Reading a minibinder interface with an Enterobacterales lysis protein

The target is a lysis protein from Enterobacterales, possibly a single domain of it: MLSPSVIATVSLAVAVIDRIFFQRKQVIILNIGDSTDRGRAMAFPVMFKNKVHPLKGALIEYWLRDTNNPTTVINGKARTLDISKKGVNEEYLLIDKKYLTSGAWELHVRVTHGNCRWNPLYRLFPVQSHRQKSYSIQVGDK

The starting design is a 65-residue minibinder: GDDELRHEVVETPSEDGEHIFVTVELFDPNGNKLITVTFIVYVEEPLPSDAENRAMVLFAYRRAQ

Modelled complex:
């Protein structure tokens, strides 16, 4: 018969091992699609799967890095994921064209979240998912 | 067919007031959500029509299949 203190100690160890080594992700980035020109801005579709409901405190961040001048980075406006619903979602991320020059750019998308129903350590140490896609972008050219 | 799928649209202004977030959800006849699409419209631009929103979310759904 295991004591309550032994059960508590084993449960804590499992939670620590889970967070450190398994790093469960509740948002999976499925695809970054082709850019579209929205006149004022370039739009970048990102498709992701949300495995849980509700998904609270999740943040999506994105930026473009100039492939030929990597110190040049254009940050998009970070958003909370106000998706309260499980399943497949698509988000169109905007970068204002006034910051862009024509050339080779690399879009980075990062989702950070701390949702895990049974392991509260994820709230203290959120997990991240990251994907990137390269683009050849033309702005204002014929 | 696609006629049995229902969509809903929610328009939410951005905090800075320059954009409107248009969220379109697609549901099966039983009320289960199939996909959600969110895109951004600048406030000085016309909002998409209901038909355009429906076409967009259906297109995204087919791509997700």
């Amino acid at each position: 018969m295991l004591s309550p203190s032994v059960i508590a100690t084993v449960s804590l160890a499992v939670a620590v091992i889970d967070r450190i080594f398994f790093q469960r992700k509740q948002v999976i980035i499925l695809n970054i699609g082709d850019s579209t020109d929205r006149g004022r801005a370039m739009a970048f579709p990102v498709m992701f799967k949300n495995k849980v409901h509700p998904l609270k405190g999740a943040l999506i961040e994105y930026w473009l890095r100039d492939t030929n001048n990597p110190t040049t980075v254009i940050n998009g406006k970070a958003r909370t994921l106000d998706i309260s619903k499980k399943g497949v979602n698509e988000e169109y991320l905007l970068i204002d064209k006034k910051y862009l020059t024509s050339g080779a750019w690399e879009l980075h998308v990062r989702v950070t979240h701390g949702n895990c129903r049974w392991n509260p350590l994820y709230r203290l140490f959120p997990v991240q998912s990251h994907r990137q896609k390269s683009y050849s972008i033309q702005v204002g050219d014929k | 067919g696609d006629d049995e799928l229902r969509h809903e649209v929610v328009e939410t202004p951005s905090e800075d007031g320059e954009h409107i977030f248009v969220t379109v959800e697609l549901f099966d006849p039983n009320g289960n959500k199939l996909i959600t699409v969110t895109f951004i419209v600048y406030v000085e631009e016309p909002l998409p029509s209901d038909a355009e929103n429906r076409a967009m979310v259906l297109f995204a759904y087919r791509r997700a299949q």

The target site comprises strand residues A41, M47, V88 to Y92, L94 and D96, with basic loops supplying R38, G39, R40, K77, R79, K85 and K86. The starting design, our first reference, has no reliable docked position. All structures and changes in binding here are computed, and none has been checked by experiment. Mutations are always in the binder, and each variant is compared with the reference, the best design so far.

What does the loop charge reversal E45R do? Predicted affinity falls. Neither design docks reliably, so contacts cannot explain why.

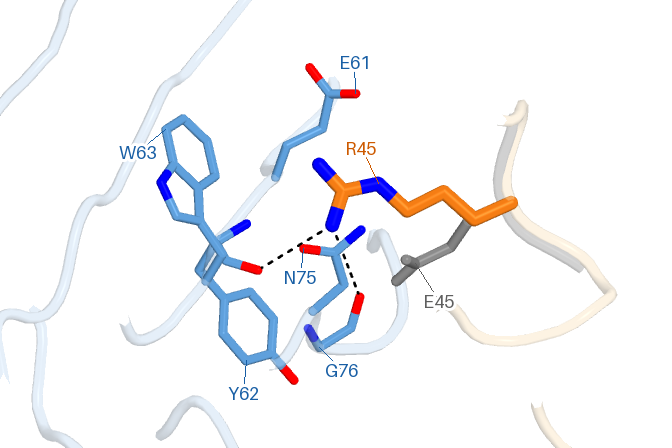
An overlay shows E45R with the old side chain in gray, the new one in orange, and target E61, Y62, W63, N75 and G76 in blue. Throughout, dashed lines are the polar contacts of just the one model drawn; the text goes by what most predictions agree on, which may be fewer bonds.

How about Y42E/A64I, which puts an acid on the third strand and enlarges a helix residue? The pair is predicted to be deleterious. With the binder's placement still uncertain, neither mutation can be singled out.

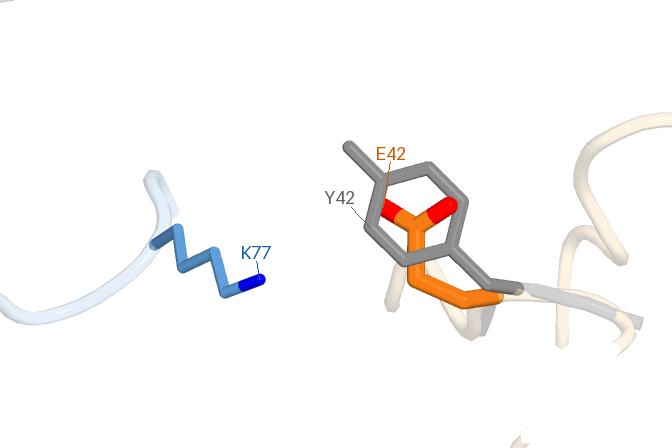
Y42E is shown in an overlay with target K77.

Does L34I, which moves a side-chain branch on the third strand, matter? It is predicted to be neutral. The binder still has no settled position, and the reference stays.

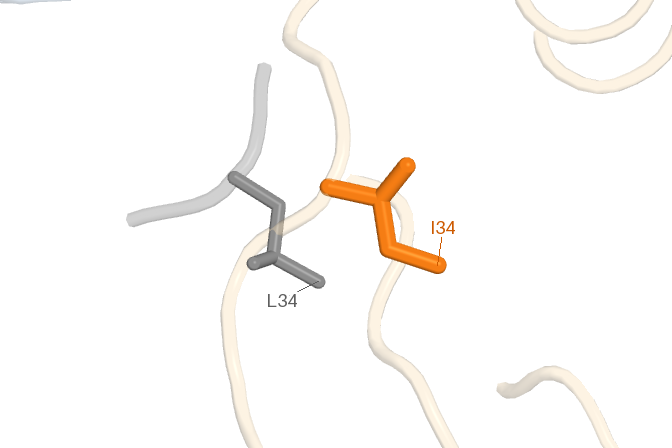
L34I is shown with no target residue near enough to draw.

What happens when K33L/E45Y replaces two loop charges? Predicted affinity rises, and this variant becomes the reference. The binder now adopts a defined position, with L33 against target K85 and Y45 making no lasting contact. Leucine may suit the hydrocarbon stem of K85 where another lysine would be repelled, though the two mutations are not tested apart.

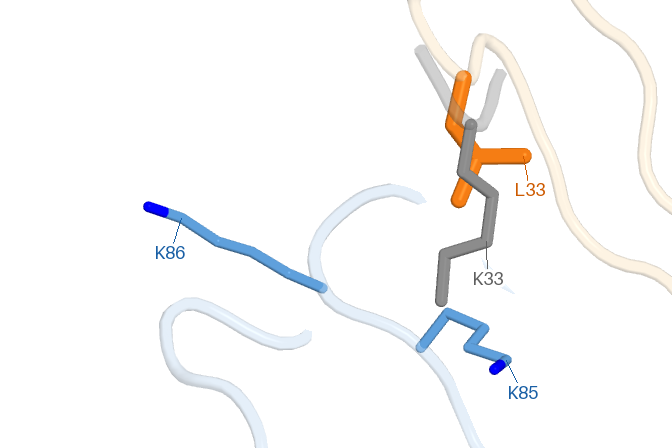
K33L is shown beside target K85 and K86.

How does L34E/F39L, on the third strand, fare? It is predicted to destabilize the complex greatly. In the reference, L34 grazes target V88 and F39 rests on target Y92, whereas the variant cannot be placed reliably. A charge beside valine or the loss of the aromatic ring could be responsible.

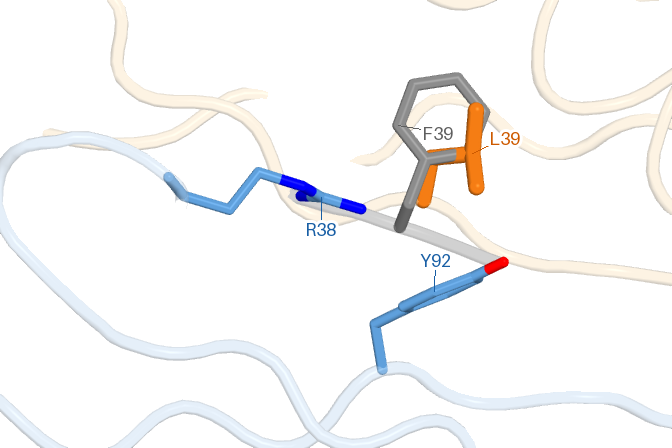
An overlay shows F39L with target R38 and Y92.

What follows from E25W/R63H, in the second strand and the helix? Predicted affinity falls steeply. The reference has salt bridges from E25 to target K85 and from R63 to target E90, and R63 also lies against target M47. The variant loses its defined position, perhaps because tryptophan and the shorter, mostly uncharged histidine cannot reproduce these contacts.

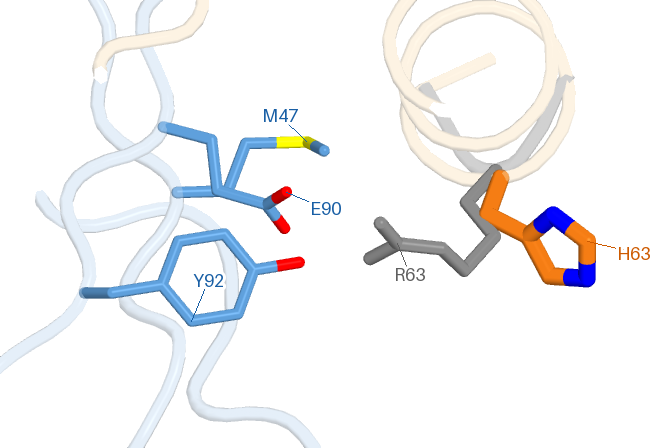
An overlay shows R63H with target M47, E90 and Y92.

What if T36W/T38Q enlarges two threonines on the third strand? The result is predicted to be strongly deleterious. In the reference, the T36 backbone hydrogen-bonds to target V88 and E90, and the T38 backbone to E90 and Y92, pairing the strands as in a β-sheet. Their side chains lean on target K85 and E91, respectively. The variant no longer docks convincingly. Threonine is compact and β-branched, which favors strands, so larger replacements may disturb this pairing.

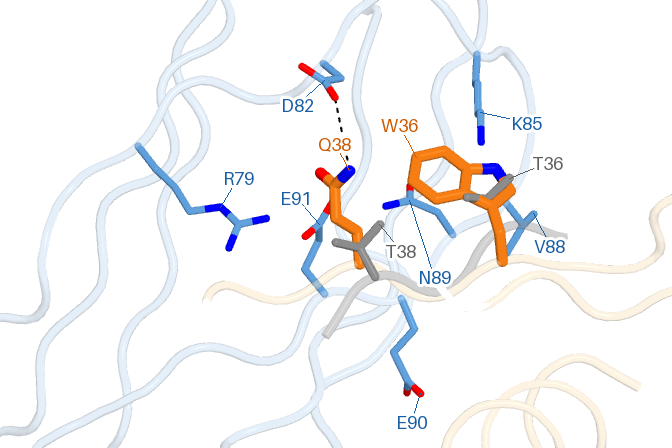
T36W/T38Q is shown with target R79, D82, K85 and V88 to E91.

Does the loop mutation E18M make a difference? Predicted affinity falls sharply. E18 only brushes target R40, yet the variant has no dependable placement. Lost attraction to the basic target loops may contribute, but so faint a contact does not explain the size of the effect.

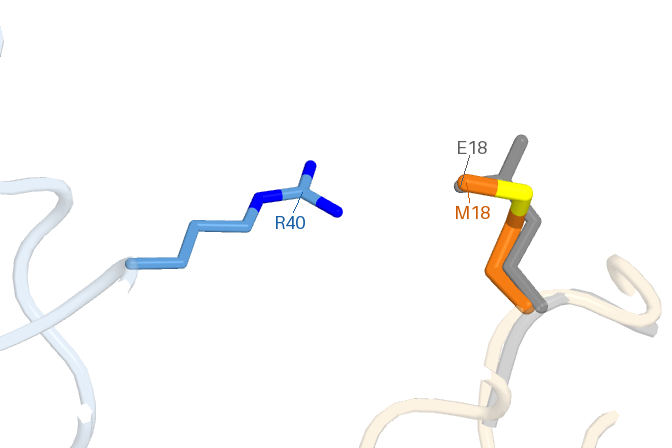
An overlay shows E18M with target R40.

What does E25I do on the second strand? Predicted affinity is essentially unchanged, and the reference keeps E25. The salt bridge to target K85 gives way to a glancing contact, so it appears dispensable. The earlier E25W/R63H result therefore more likely reflects tryptophan's bulk or the loss of R63.

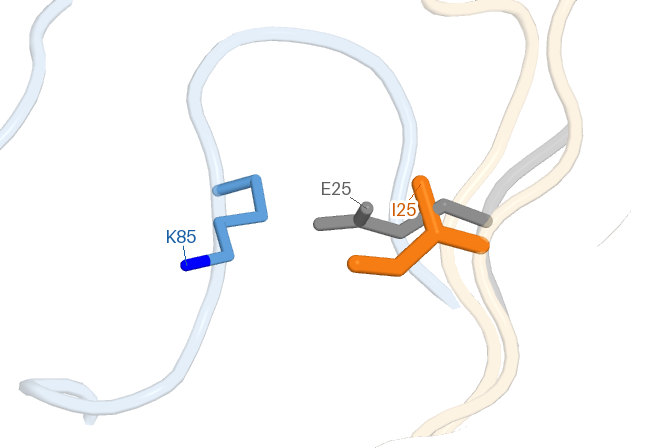
E25I is shown beside target K85.

And F39L/F59D, which combines the strand leucine with an acid in the helix? It is predicted to stabilize the complex greatly, and both mutations enter the reference. L39 sits against target Y92 as F39 did, while binder I40 gains contact with target R79. Position 59 has no steady partner before or after, so the contacts explain little, although extra negative charge could suit this basic site. Leucine is evidently acceptable at 39 here, which casts suspicion on L34E in the earlier pair.

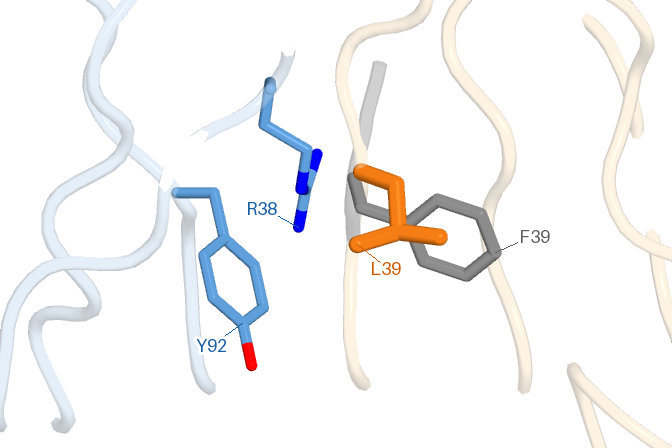
F39L is shown with target R38 and Y92.

How does the third strand respond to T36H alone? Predicted affinity drops a long way. H36 keeps the backbone bonds to target V88 and E90 and adds a hydrogen bond to N89, but gives up threonine's packing against K85. Elsewhere, binder I40 leaves target R79 and binder Y45 meets target G39. A new hydrogen bond apparently need not repay disturbed packing.

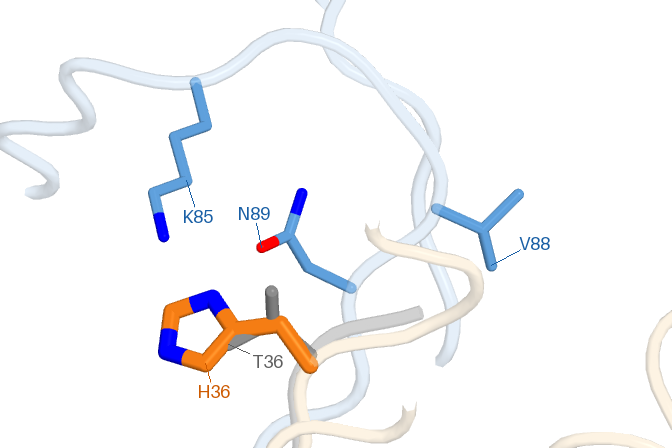
T36H is shown with target K85, V88 and N89.

What about T38Y, two residues along? This is also predicted to be highly deleterious. Y38 retains the backbone bonds and the contact with target E91, and it both touches and hydrogen-bonds to target N89. Binder Y45 also reaches target G39. However, binder D16 loses its salt bridge to target K77, and T36 comes away from target K85, suggesting that the ring shifts the binder.

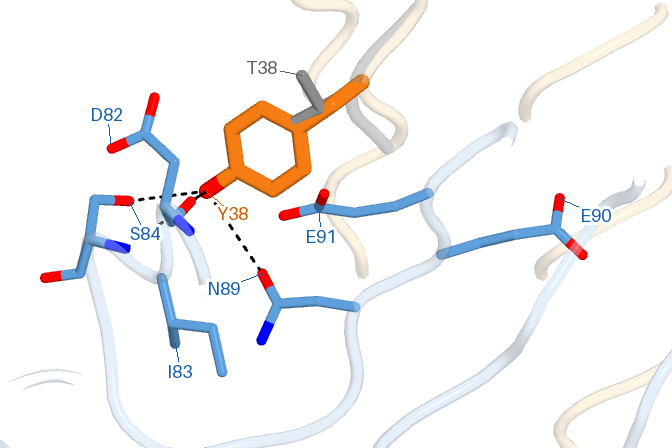
T38Y is shown with target D82 to S84 and N89 to E91.

What does a proline, I40P, do late in the third strand? It is predicted to be beneficial, and the reference now carries it. I40 touched target R79 and L94, whereas P40 lies against Y92 and L94, and binder L39 gains contact with target R38. Proline often disrupts strands because it lacks an amide hydrogen. Here it sits beyond the paired backbone at 36 and 38, where its rigid ring may fit the hydrophobic patch at little cost.

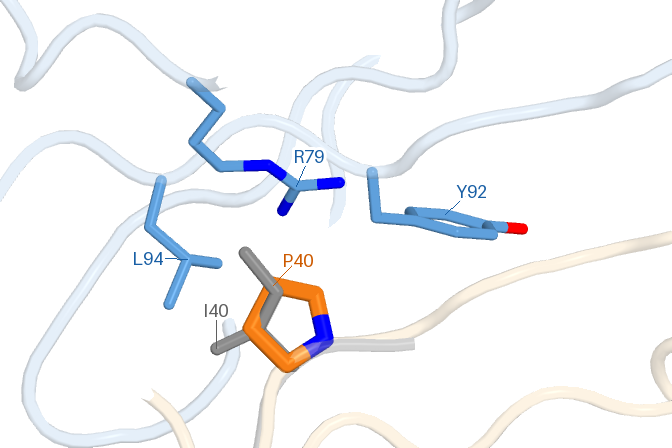
I40P is shown with target R79, Y92 and L94.

What comes of revisiting two loop positions with L33K/Y45Q? The pair is predicted to be neutral and is not carried forward. K33 loses leucine's contact with target K85. Y45, which by now rests on target R40 and hydrogen-bonds to its backbone, yields to a glutamine that bonds to the target R38 backbone. Neither L33 nor Y45 seems essential at this stage, despite their earlier joint effect.

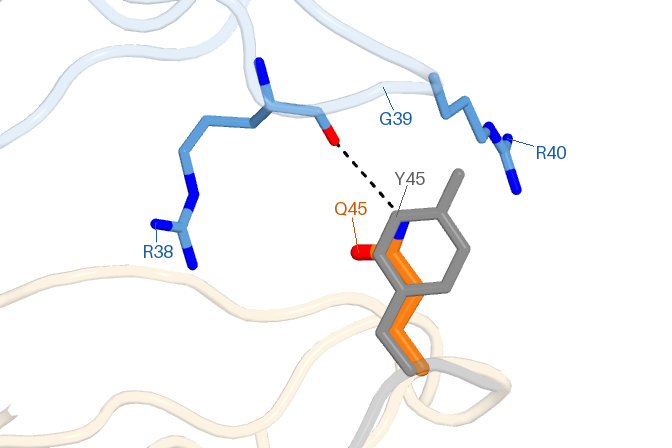
Y45Q is shown with target R38, G39 and R40.

How do two glutamines, E18Q/F21Q, behave in a loop and the second strand? Predicted affinity holds about level, leaving the reference in place. Q18 skims target R40 as E18 did, Q21 retains little of phenylalanine's packing on target R79, and binder Y45 gains contact with target G39. Charge loss alone is thus a poor explanation for E18M. Position 18 may prefer a polar residue, though the background has also changed.

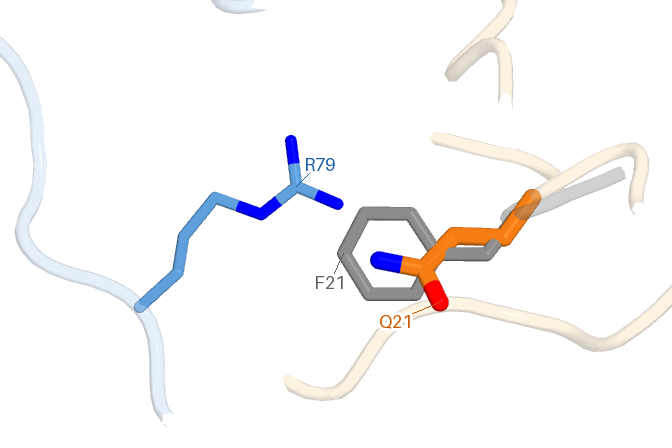
F21Q is shown beside target R79.

Does H19L/E44D, in the second strand and a loop, shift the balance? It is predicted to be neutral, so the reference stands. Either residue at 19 scarcely reaches target L94. The shorter D44 loses the salt bridge from E44 to target R40, with no apparent net cost.

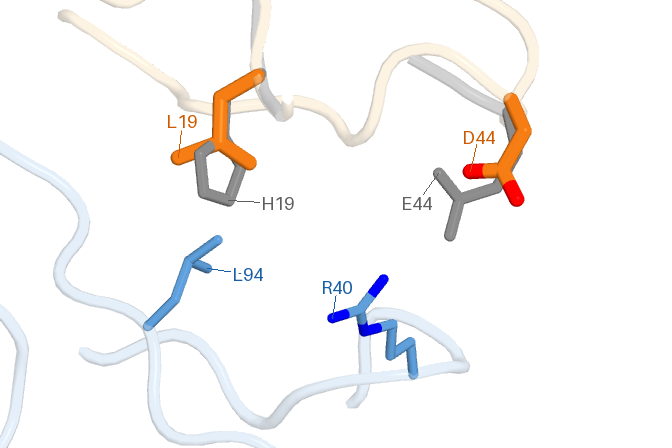
H19L/E44D is shown with target R40 and L94.

What happens with V37K/T38Y in the middle of the third strand? The pair is predicted to destabilize the complex severely. V37 nestles against target E90 and Y92, while K37 forms a salt bridge with E90 and both touches and hydrogen-bonds to Y92. Y38 keeps the backbone pairing and the contact with target E91, adding packing on N89. These favorable-looking contacts do not explain the result, but T38Y is the likelier cause given its effect alone.

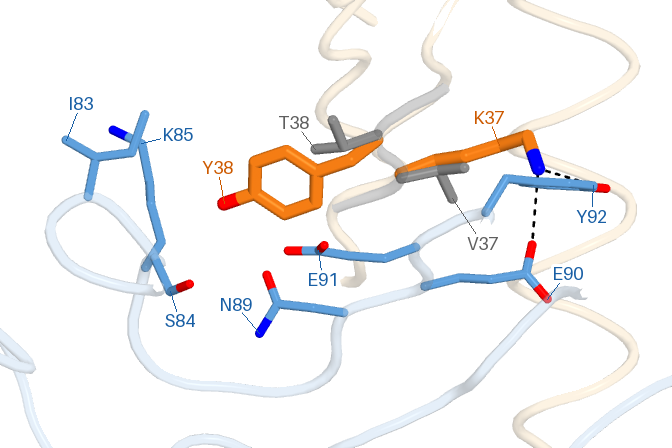
V37K/T38Y is shown with target I83 to K85 and N89 to Y92.

What if D16G/E25M removes acids from a loop and the second strand? Predicted affinity barely moves, and the reference is retained. G16 loses the salt bridge to target K77, and M25 trades the one to target K85 for a light touch. Such bridges may add little when water competes for the charges.

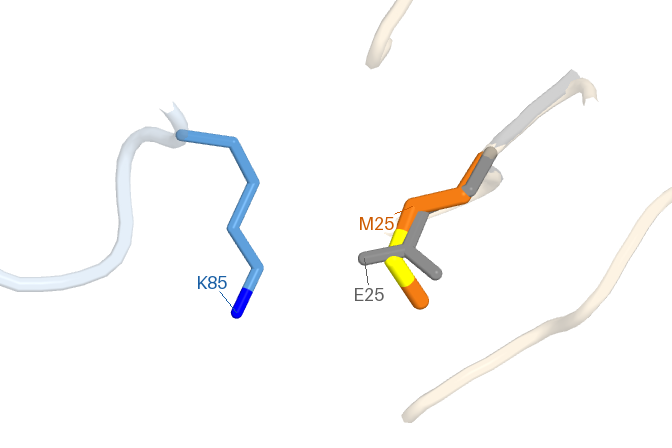
E25M is shown beside target K85.

The best design overall carries K33L/F39L/I40P/E45Y/F59D, with a confidently modelled interface and predicted affinity far above that of the start: GDDELRHEVVETPSEDGEHIFVTVELFDPNGNLLITVTLPVYVEYPLPSDAENRAMVLDAYRRAQ

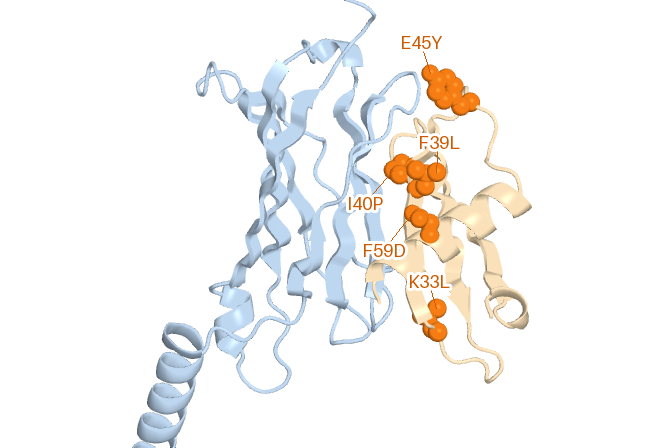
The final complex is shown with the target in pale blue, the binder in pale orange, and side chains that differ from the start as orange spheres.

For this target, the predictions favor a binder strand whose backbone pairs with target V88, E90 and Y92. Compact threonines suit binder positions 36 and 38. Nonpolar I35, V37, L39 and P40 cover target V88, Y92 and L94, and binder Y42 extends the packing to target R40 and A41. In the helix, R63 pairs with target E90 and A64 touches target M47. Aspartate at 59 is favored together with L39, although its own share is unknown.

The rim is more forgiving: the salt bridges from binder D16, E25 and E44 and the packing of F21 and L33 all fade in variants predicted to be neutral. The predictions argue against bulky rings at 36 or 38, even when they add contacts, and against methionine at 18. More tentatively, since the evidence comes from paired mutations, they also disfavor an acid at 34 and the loss of arginine at 63.